The target is a DUF192 domain-containing protein from unclassified Spirochaetota.

Target sequence: MNFKCICTLLFLGLAFAPSISGNRFCLIQIINKNGTSAPLYAEVAETEEARRRGLMHRKEMPFNRGMLFVFEFEQRLNFWMKDTYLPLSIAFIDKDGVITEICDMRPLDTSVIRSKMPARYALEVSRGWFAKNNITQGSRIPFHGCVGK

Starting binder sequence: DEAFDRLLKLSHDFWEKIPGNEKAQEKLEELFEEILEEIEENGGKDAEKFLKEFEEKGDEIVEEAEEENQ

Predicted starting complex, target first:
């Protein structure tokens, strides 16, 4: 059970609303091949249960938000859009933080998308986000303290 | 969600000033999370105050990074 950090610990009786998902969030920067970057505030799915749930049943997601799926080791990944209403794109990312493949995904499509190369991470964003930010295959994510280990 | 978009843009502007400086980038990421939590815990009330705090502390992070390169 994961909750957002309590903002103020010094006052008795303060009530804080926990995050509904229980997942933590990270600010990430995605670096284009031309050296420019784009920020994204990503929900982190790093347990098997969180990864299986993904963005299922979500009715909306702000354009500069997304979900970063973290796996324990590189492997060929399988993704689908079962019970997922948001129009999304997915990037498969190797252990070095390099995007190897980007695919658009159709809402509710139960066809399986399997990564062409082993990936340690996957990043789901709103459809069109990668294109708007000029993010392509070869773009890099420098994972620091929030995600990097 | 105007405060979030503004905070995100500010964080990006600072990040662009500290390329390759992982220590400064980590400090910026931590500051972003702290400020966002304050904005959200206050229901968006006083967002301008927290955005100004982010700007001031972000400037300090960039200045420290630039002095290290001098």
């Amino acid at each position: 059970m994961n909750f957002k950090c309590i903002c103020t610990l010094l006052f008795l009786g303060l009530a804080f609303a926990p995050s509904i998902s229980g997942n933590r969030f990270c600010l990430i920067q995605i670096i284009n091949k031309n050296g420019t970057s784009a920020p994204l505030y990503a929900e982190v799915a790093e347990t098997e249960e969180a990864r299986r749930r993904g963005l299922m049943h979500r009715k909306e997601m702000p354009f500069n938000r997304g979900m970063l799926f973290v796996f324990e080791f590189e492997q060929r990944l399988n993704f689908w859009m079962k019970d997922t209403y948001l129009p999304l794109s997915i990037a498969f990312i190797d252990k070095d933080g390099v995007i190897t493949e980007i695919c658009d995904m159709r809402p509710l499509d139960t066809s399986v998308i399997r990564s062409k190369m082993p990936a340690r991470y996957a990043l789901e964003v709103s459809r069109g986000w990668f294109a708007k930010n000029n993010i392509t295959q070869g773009s890099r994510i420098p994972f620091h303290g929030c995600v990097g280990k | 969600d105007e405060a979030f978009d503004r905070l995100l843009k500010l964080s990006h502007d600072f990040w662009e000033k500290i390329p390759g400086n992982e220590k400064a980038q980590e400090k910026l990421e931590e500051l972003f999370e702290e400020i966002l939590e304050e904005i959200e815990e206050n229901g968006g009330k006083d967002a301008e105050k927290f955005l100004k705090e982010f700007e001031e502390k972000g400037d300090e992070i960039v200045e420290e990074a630039e002095e290290e390169n001098q």

Structures and outcomes alike are computed, not measured: each verdict on binding reflects how favorably a structure prediction model judged the interface.

The first variant was F32K/L36V, two replacements on the binder's helix 2. In silico it underperformed the starting design by a wide margin. Phe32 had packed against the target's Leu27 and Tyr41, and Leu36 had also rested on Tyr41. The model could no longer place the variant with confidence, so its new contacts are unknown. A likely reason is that Lys32 put a charge where an aromatic ring had met largely nonpolar neighbors. The starting design remained the best design so far.

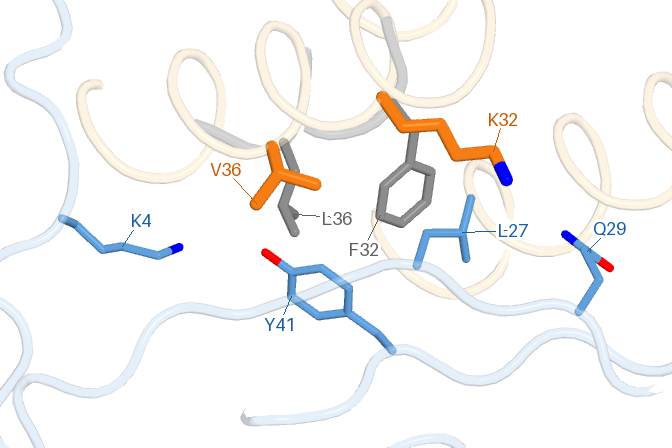
F32K/L36V laid onto the earlier design's pose, with the old side chains gray, the new ones orange and the target's Lys4, Leu27, Gln29 and Tyr41 blue. Dashes in these pictures mark polar contacts in a single prediction; only those that persist from model to model count as bonds in the text.

Next came F4Y/E40T, one replacement on each helix. This variant underperformed the best design so far, though less drastically. Phe4 had packed on the target's Tyr41 and Arg65, while Glu40 had formed a salt bridge with Arg65. No reliable placement emerged for the variant. Threonine carries no charge, so losing the salt bridge may have contributed, but the pair was not separated. Neither replacement was kept.

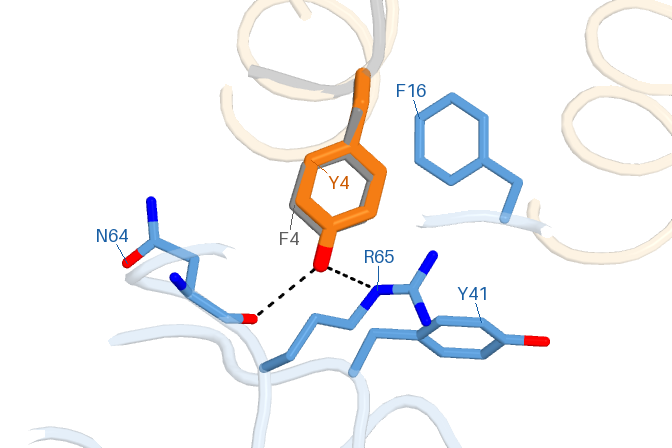
F4Y beside the target's Phe16, Tyr41, Asn64 and Arg65.

The third variant combined E26K and F32V, both on helix 2. It fell far short of the best design so far in silico. Glu26 had packed against His144, in a loop of the target, and Phe32 had covered Leu27 and Tyr41. The predicted arrangement again became unreliable. Valine is much smaller than phenylalanine and would probably have covered less of those two residues; the share owed to E26K is unknown. The starting design stood.

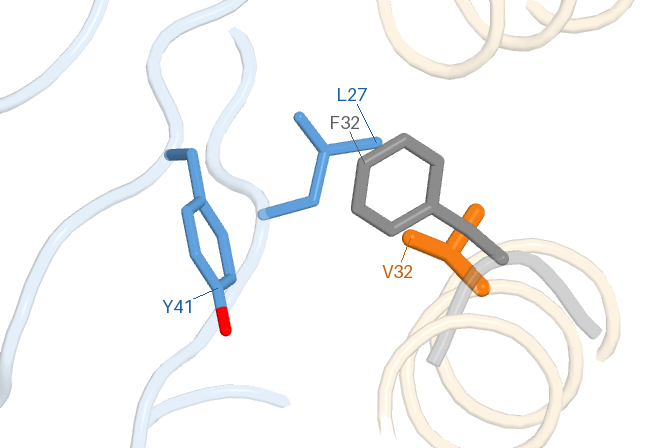
F32V beside the target's Leu27 and Tyr41.

E16L/Q25N followed, changing one residue on each helix. This variant outperformed the best design so far in silico, and both replacements were carried forward. On paper it gave something up: Glu16 had hydrogen-bonded to the target's Ser37, which Leu16 only grazed, and Gln25 had bonded to and packed on His144, which Asn25 did not steadily reach. But the whole binder shifted. Phe4 now also packed on Asn64, Asp5 hydrogen-bonded to Asn64, and Glu29 bonded to the backbone of Leu27. These gains may have outweighed the losses, though neither replacement can be credited alone.

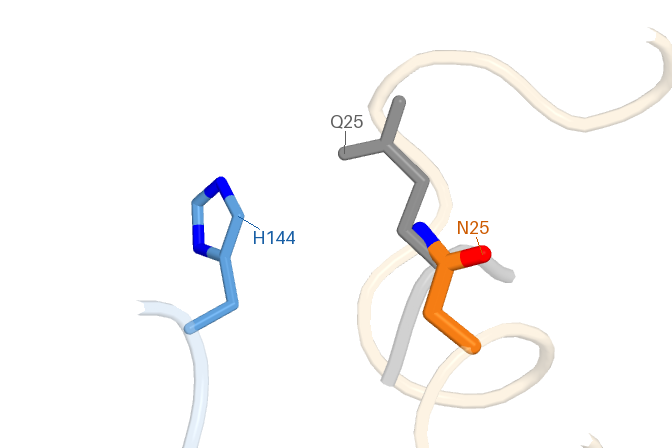
Q25N beside the target's His144.

From this new best came L8V/E29P, with Leu8 on helix 1 and Glu29 on helix 2. It underperformed by a large margin. Leu8 had packed on the target's Pro39 and Asn64; Glu29 had packed on Leu27 and bonded to its backbone. The model lost confidence in how the variant docked. Proline disrupts helices and has no side chain able to replace glutamate's hydrogen bond, a plausible cause, although L8V was present too. Leu8 and Glu29 stayed.

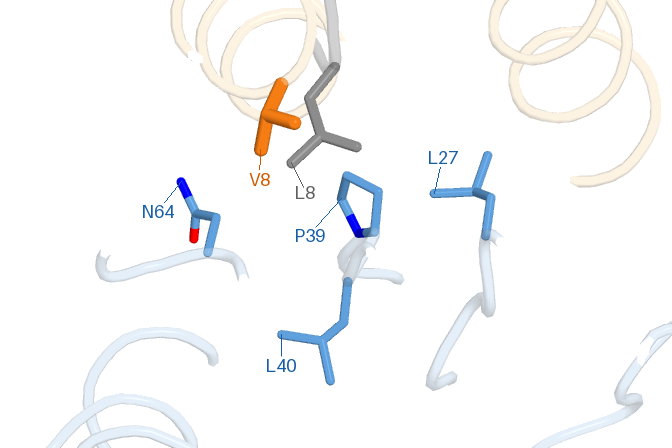
L8V beside the target's Leu27, Pro39, Leu40 and Asn64.

The variant F4M/E33M placed a methionine on each helix. Compared with the best design so far, it did far worse in silico. Phe4 had packed on Tyr41, Asn64 and Arg65 of the target, and Glu33 had lain against Tyr41. No trustworthy interface was predicted afterward. Methionine is flexible and lacks an aromatic ring, so it may have been a poorer partner for the surface beneath Phe4. That remains an inference from a paired change, which was dropped.

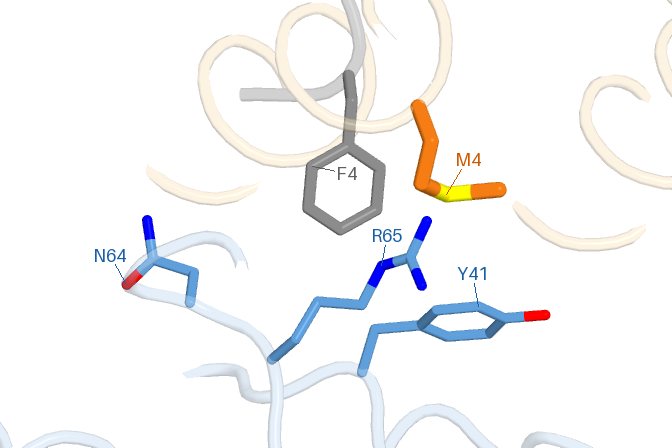
F4M beside the target's Tyr41, Asn64 and Arg65.

W15L/F32Y altered an aromatic residue on each helix. The result was again a large loss against the best design so far. Trp15 had spread over the target's Gln29, Ile31 and Ser37, while Phe32 had packed on Leu27 and Tyr41. With both changed, the docking prediction was no longer dependable. Leucine is much smaller than tryptophan and probably could not cover the same area, but F32Y may have done harm as well. Both original residues were retained.

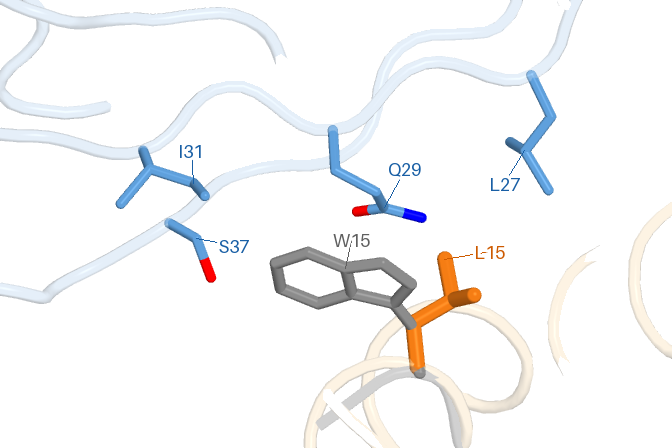
W15L laid onto the earlier design's pose, beside the target's Leu27, Gln29, Ile31 and Ser37.

D5N/E29Q then swapped two acidic residues for their uncharged amide counterparts. The variant outperformed the best design so far and replaced it. Asn5 kept the hydrogen bond to the target's Asn64. Gln29 kept its bond to the backbone of Leu27 and packed on Cys26. Elsewhere, Trp15 and Glu22 each gained a hydrogen bond to His144. The amides seem to have preserved useful polar contacts while removing negative charge, but the two effects cannot be divided.

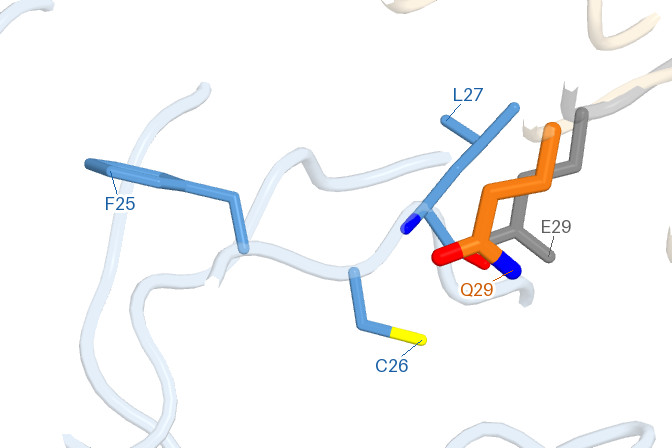
E29Q beside the target's Phe25, Cys26 and Leu27.

F4Y returned in this new context, now paired with S11G on the same helix. F4Y/S11G strongly underperformed the best design so far. Tyr4 itself looked well placed: it kept the packing on Tyr41, Asn64 and Arg65 and added a hydrogen bond to the backbone of the target's Asn64. Ser11 had made only marginal contact with Leu27 and Gln29, and Gly11 made none that lasted. The more telling change was at His144, where Trp15 and Glu22 lost their hydrogen bonds and Glu22 its packing. Glycine loosens helices, which might have contributed. Neither replacement was adopted.

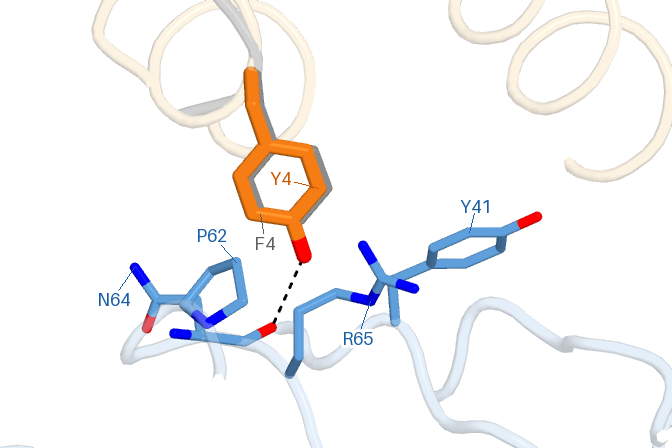
F4Y beside the target's Tyr41, Pro62, Asn64 and Arg65.

D13Q/F14V changed two neighbors on helix 1. It outperformed the best design so far in silico, so both replacements were carried forward. Neither original residue had steady contact with the target, and neither new one did. The listed contacts therefore do not explain the gain.

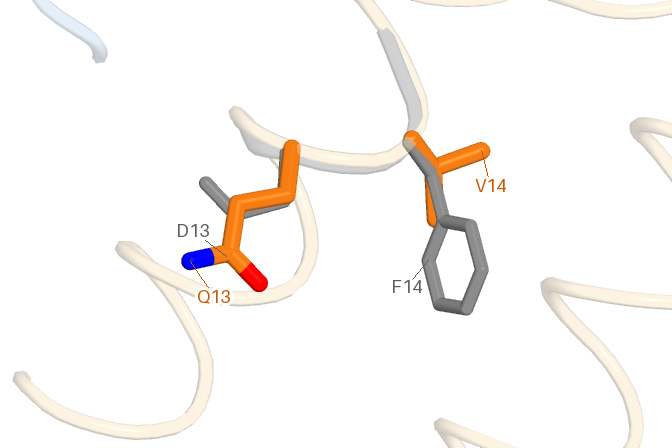
D13Q/F14V, with no target residue close enough to be drawn.

The following variant, L8P/Q29F, touched both helices. It fell far below the best design so far. Leu8 had packed on the target's Pro39 and Asn64, and Gln29 had packed on Cys26 and Leu27 while bonding to Leu27's backbone. The prediction became too uncertain to assign new contacts. Proline within helix 1 may have disturbed its shape, and phenylalanine's side chain could not supply glutamine's hydrogen bond. The best design so far was unchanged.

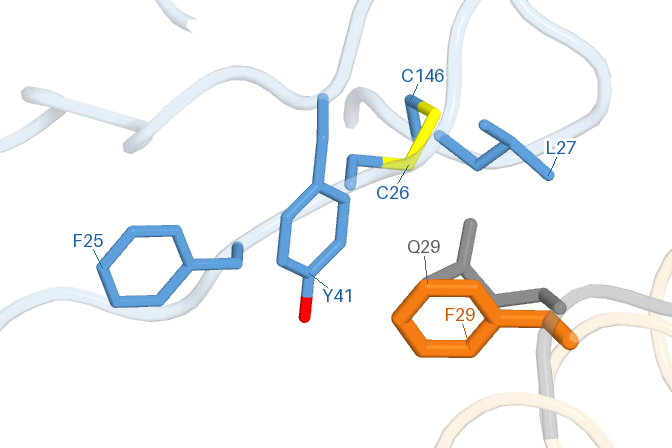
Q29F laid onto the earlier design's pose, beside the target's Phe25, Cys26, Leu27, Tyr41 and Cys146.

In L8Q/L36I, one leucine on each helix was replaced. The pair underperformed severely in silico. Leu8 had rested on Pro39 and Asn64, and Leu36 on Tyr41, all in the target. Confidence in the docked arrangement disappeared. Glutamine's polar side chain was probably less suited than leucine to packing on Pro39, although this variant alone could not clear L36I of blame. Both leucines remained.

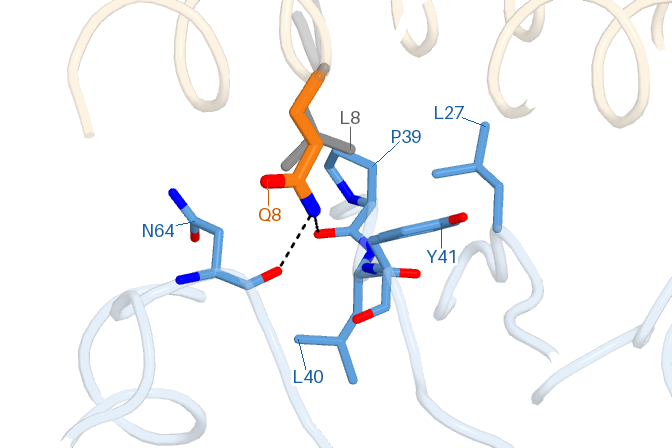
L8Q beside the target's Leu27, Pro39, Leu40, Tyr41 and Asn64.

L36I appeared again, this time with E33K, also on helix 2. E33K/L36I performed about on par with the best design so far and was not carried forward. Ile36 maintained the packing on the target's Tyr41, whereas Lys33 touched that residue only marginally, where Glu33 had packed. Isoleucine matches leucine closely in size and greasiness, which may be why the contact survived. Together, at least, the replacements appeared tolerable.

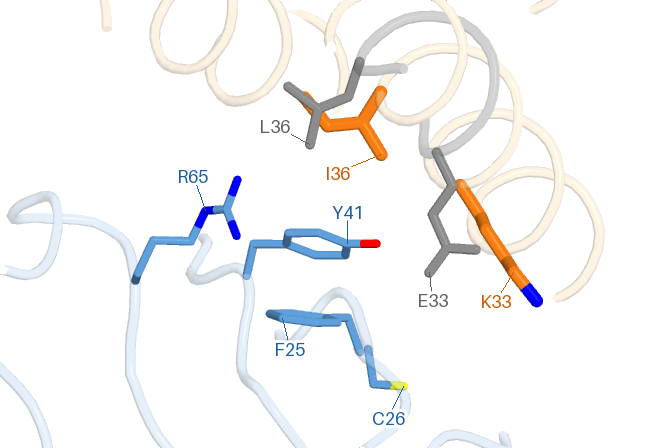
L36I/E33K beside the target's Phe25, Cys26, Tyr41 and Arg65.

Two positions near the end of helix 2 changed in L36V/E40F. This variant was predicted to be far inferior to the best design so far. Leu36 had packed on Tyr41, and Glu40 had held its salt bridge with the target's Arg65. The model offered no dependable placement for the new side chains. Phenylalanine cannot pair with arginine's positive charge as glutamate does, a reasonable partial explanation. Neither replacement was retained.

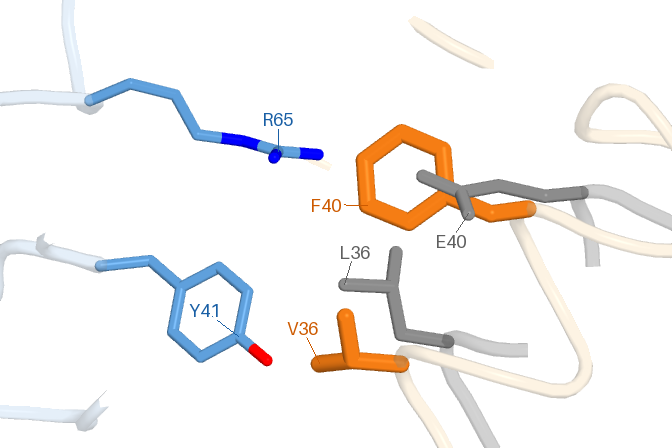
E40F/L36V laid onto the earlier design's pose, beside the target's Tyr41 and Arg65.

L28I/E33Y was another helix 2 pair. It underperformed the best design so far, by a plain rather than a large margin. Ile28, like Leu28, only brushed the target's Leu27. Tyr33 still packed on Tyr41 and gained a hydrogen bond to Leu27's backbone, while Asn25 gained one to His144. Against that, Gln29 no longer packed on Leu27. With more contacts gained than lost, the list does not readily account for the decline.

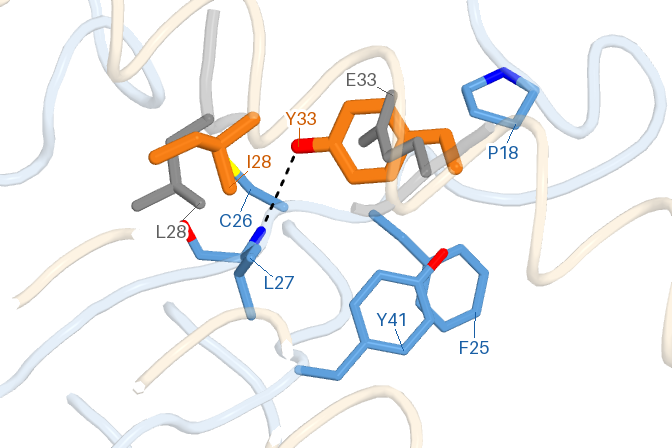
E33Y/L28I beside the target's Pro18, Phe25, Cys26, Leu27 and Tyr41.

W15S/F32K replaced two large aromatic residues, one per helix. In silico it trailed the best design so far by a wide margin. Trp15 had packed on Gln29, Ile31 and Ser37 and hydrogen-bonded to His144; Phe32 had packed on Leu27 and Tyr41. No confident docking survived. Serine is far too small to fill tryptophan's place, and lysine is charged where phenylalanine was not, so either or both could have contributed. Trp15 and Phe32 stayed.

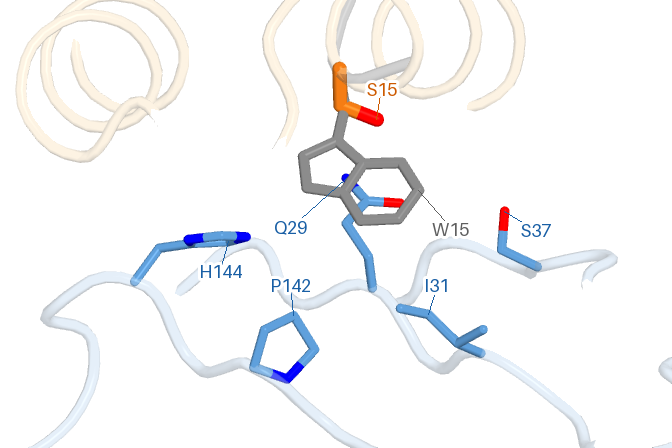
W15S laid onto the earlier design's pose, beside the target's Gln29, Ile31, Ser37, Pro142 and His144.

Finally, E22K/L36V altered both ends of helix 2's contact surface. The variant underperformed the best design so far. Val36 still packed on the target's Tyr41, but Lys22 lost Glu22's packing and hydrogen bond at His144, and Trp15 lost its bond there too. The weakened contacts around His144 fit the poorer prediction, though the pairing leaves some doubt about Val36. Neither replacement was kept.

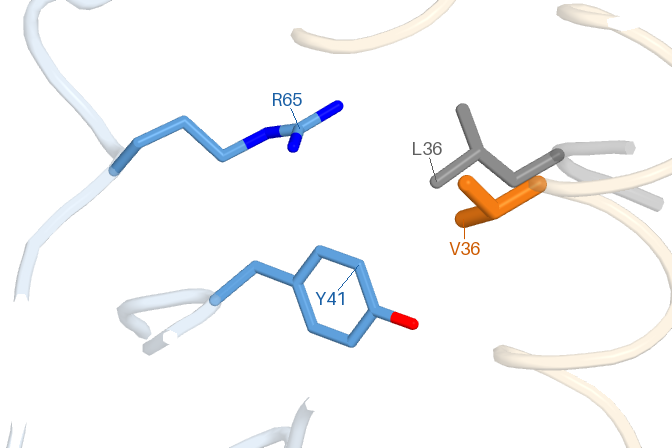
L36V beside the target's Tyr41 and Arg65.

The overall best was therefore the D13Q/F14V variant, which also carried E16L, Q25N, D5N and E29Q. It far outperformed the starting design in silico.

Final binder sequence: DEAFNRLLKLSHQVWLKIPGNEKANEKLQELFEEILEEIEENGGKDAEKFLKEFEEKGDEIVEEAEEENQ

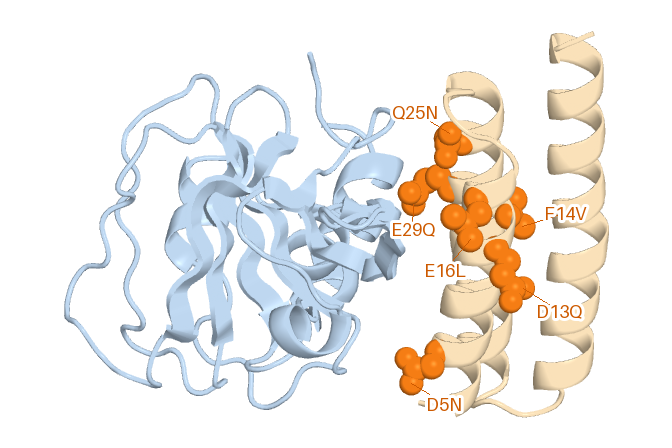
The whole final complex, with the target pale blue, the binder pale orange and the side chains that differ from the start shown as orange spheres.

For this target, the predictions favor a two-helix binder whose large nonpolar side chains cover the strands, with polar groups around them. Phe32 over Leu27 and Tyr41, Trp15 over Gln29, Ile31 and Ser37, and Leu8 over Pro39 and Asn64 look central. Every variant that changed one of them did far worse, including F32Y and L8V, but always alongside another replacement. Phe4 also appears worth keeping: neither methionine nor tyrosine there appeared in a successful variant, even when tyrosine kept the contacts. Position 36 needs a nonpolar side chain against Tyr41; isoleucine was tolerated in one pairing, while valine appeared only in losing ones.

Polar contacts matter too. Asn5 suits Asn64, Gln29 suits the backbone of Leu27, Glu22 suits His144, and an acidic Glu40 suits Arg65. Position 33 seems more forgiving, since lysine was tolerated there alongside L36I. His12, which bonds to Ser37 and packs on Pro39 in the final model, was never varied, so its importance is untested.

The predictions advise against shrinking the aromatic residues, placing charge at position 32, putting proline within either helix, or giving up the acidic partner of Arg65. They also show that counting contacts is not enough: D13Q/F14V helped without touching the target, and L28I/E33Y gained contacts yet lost ground.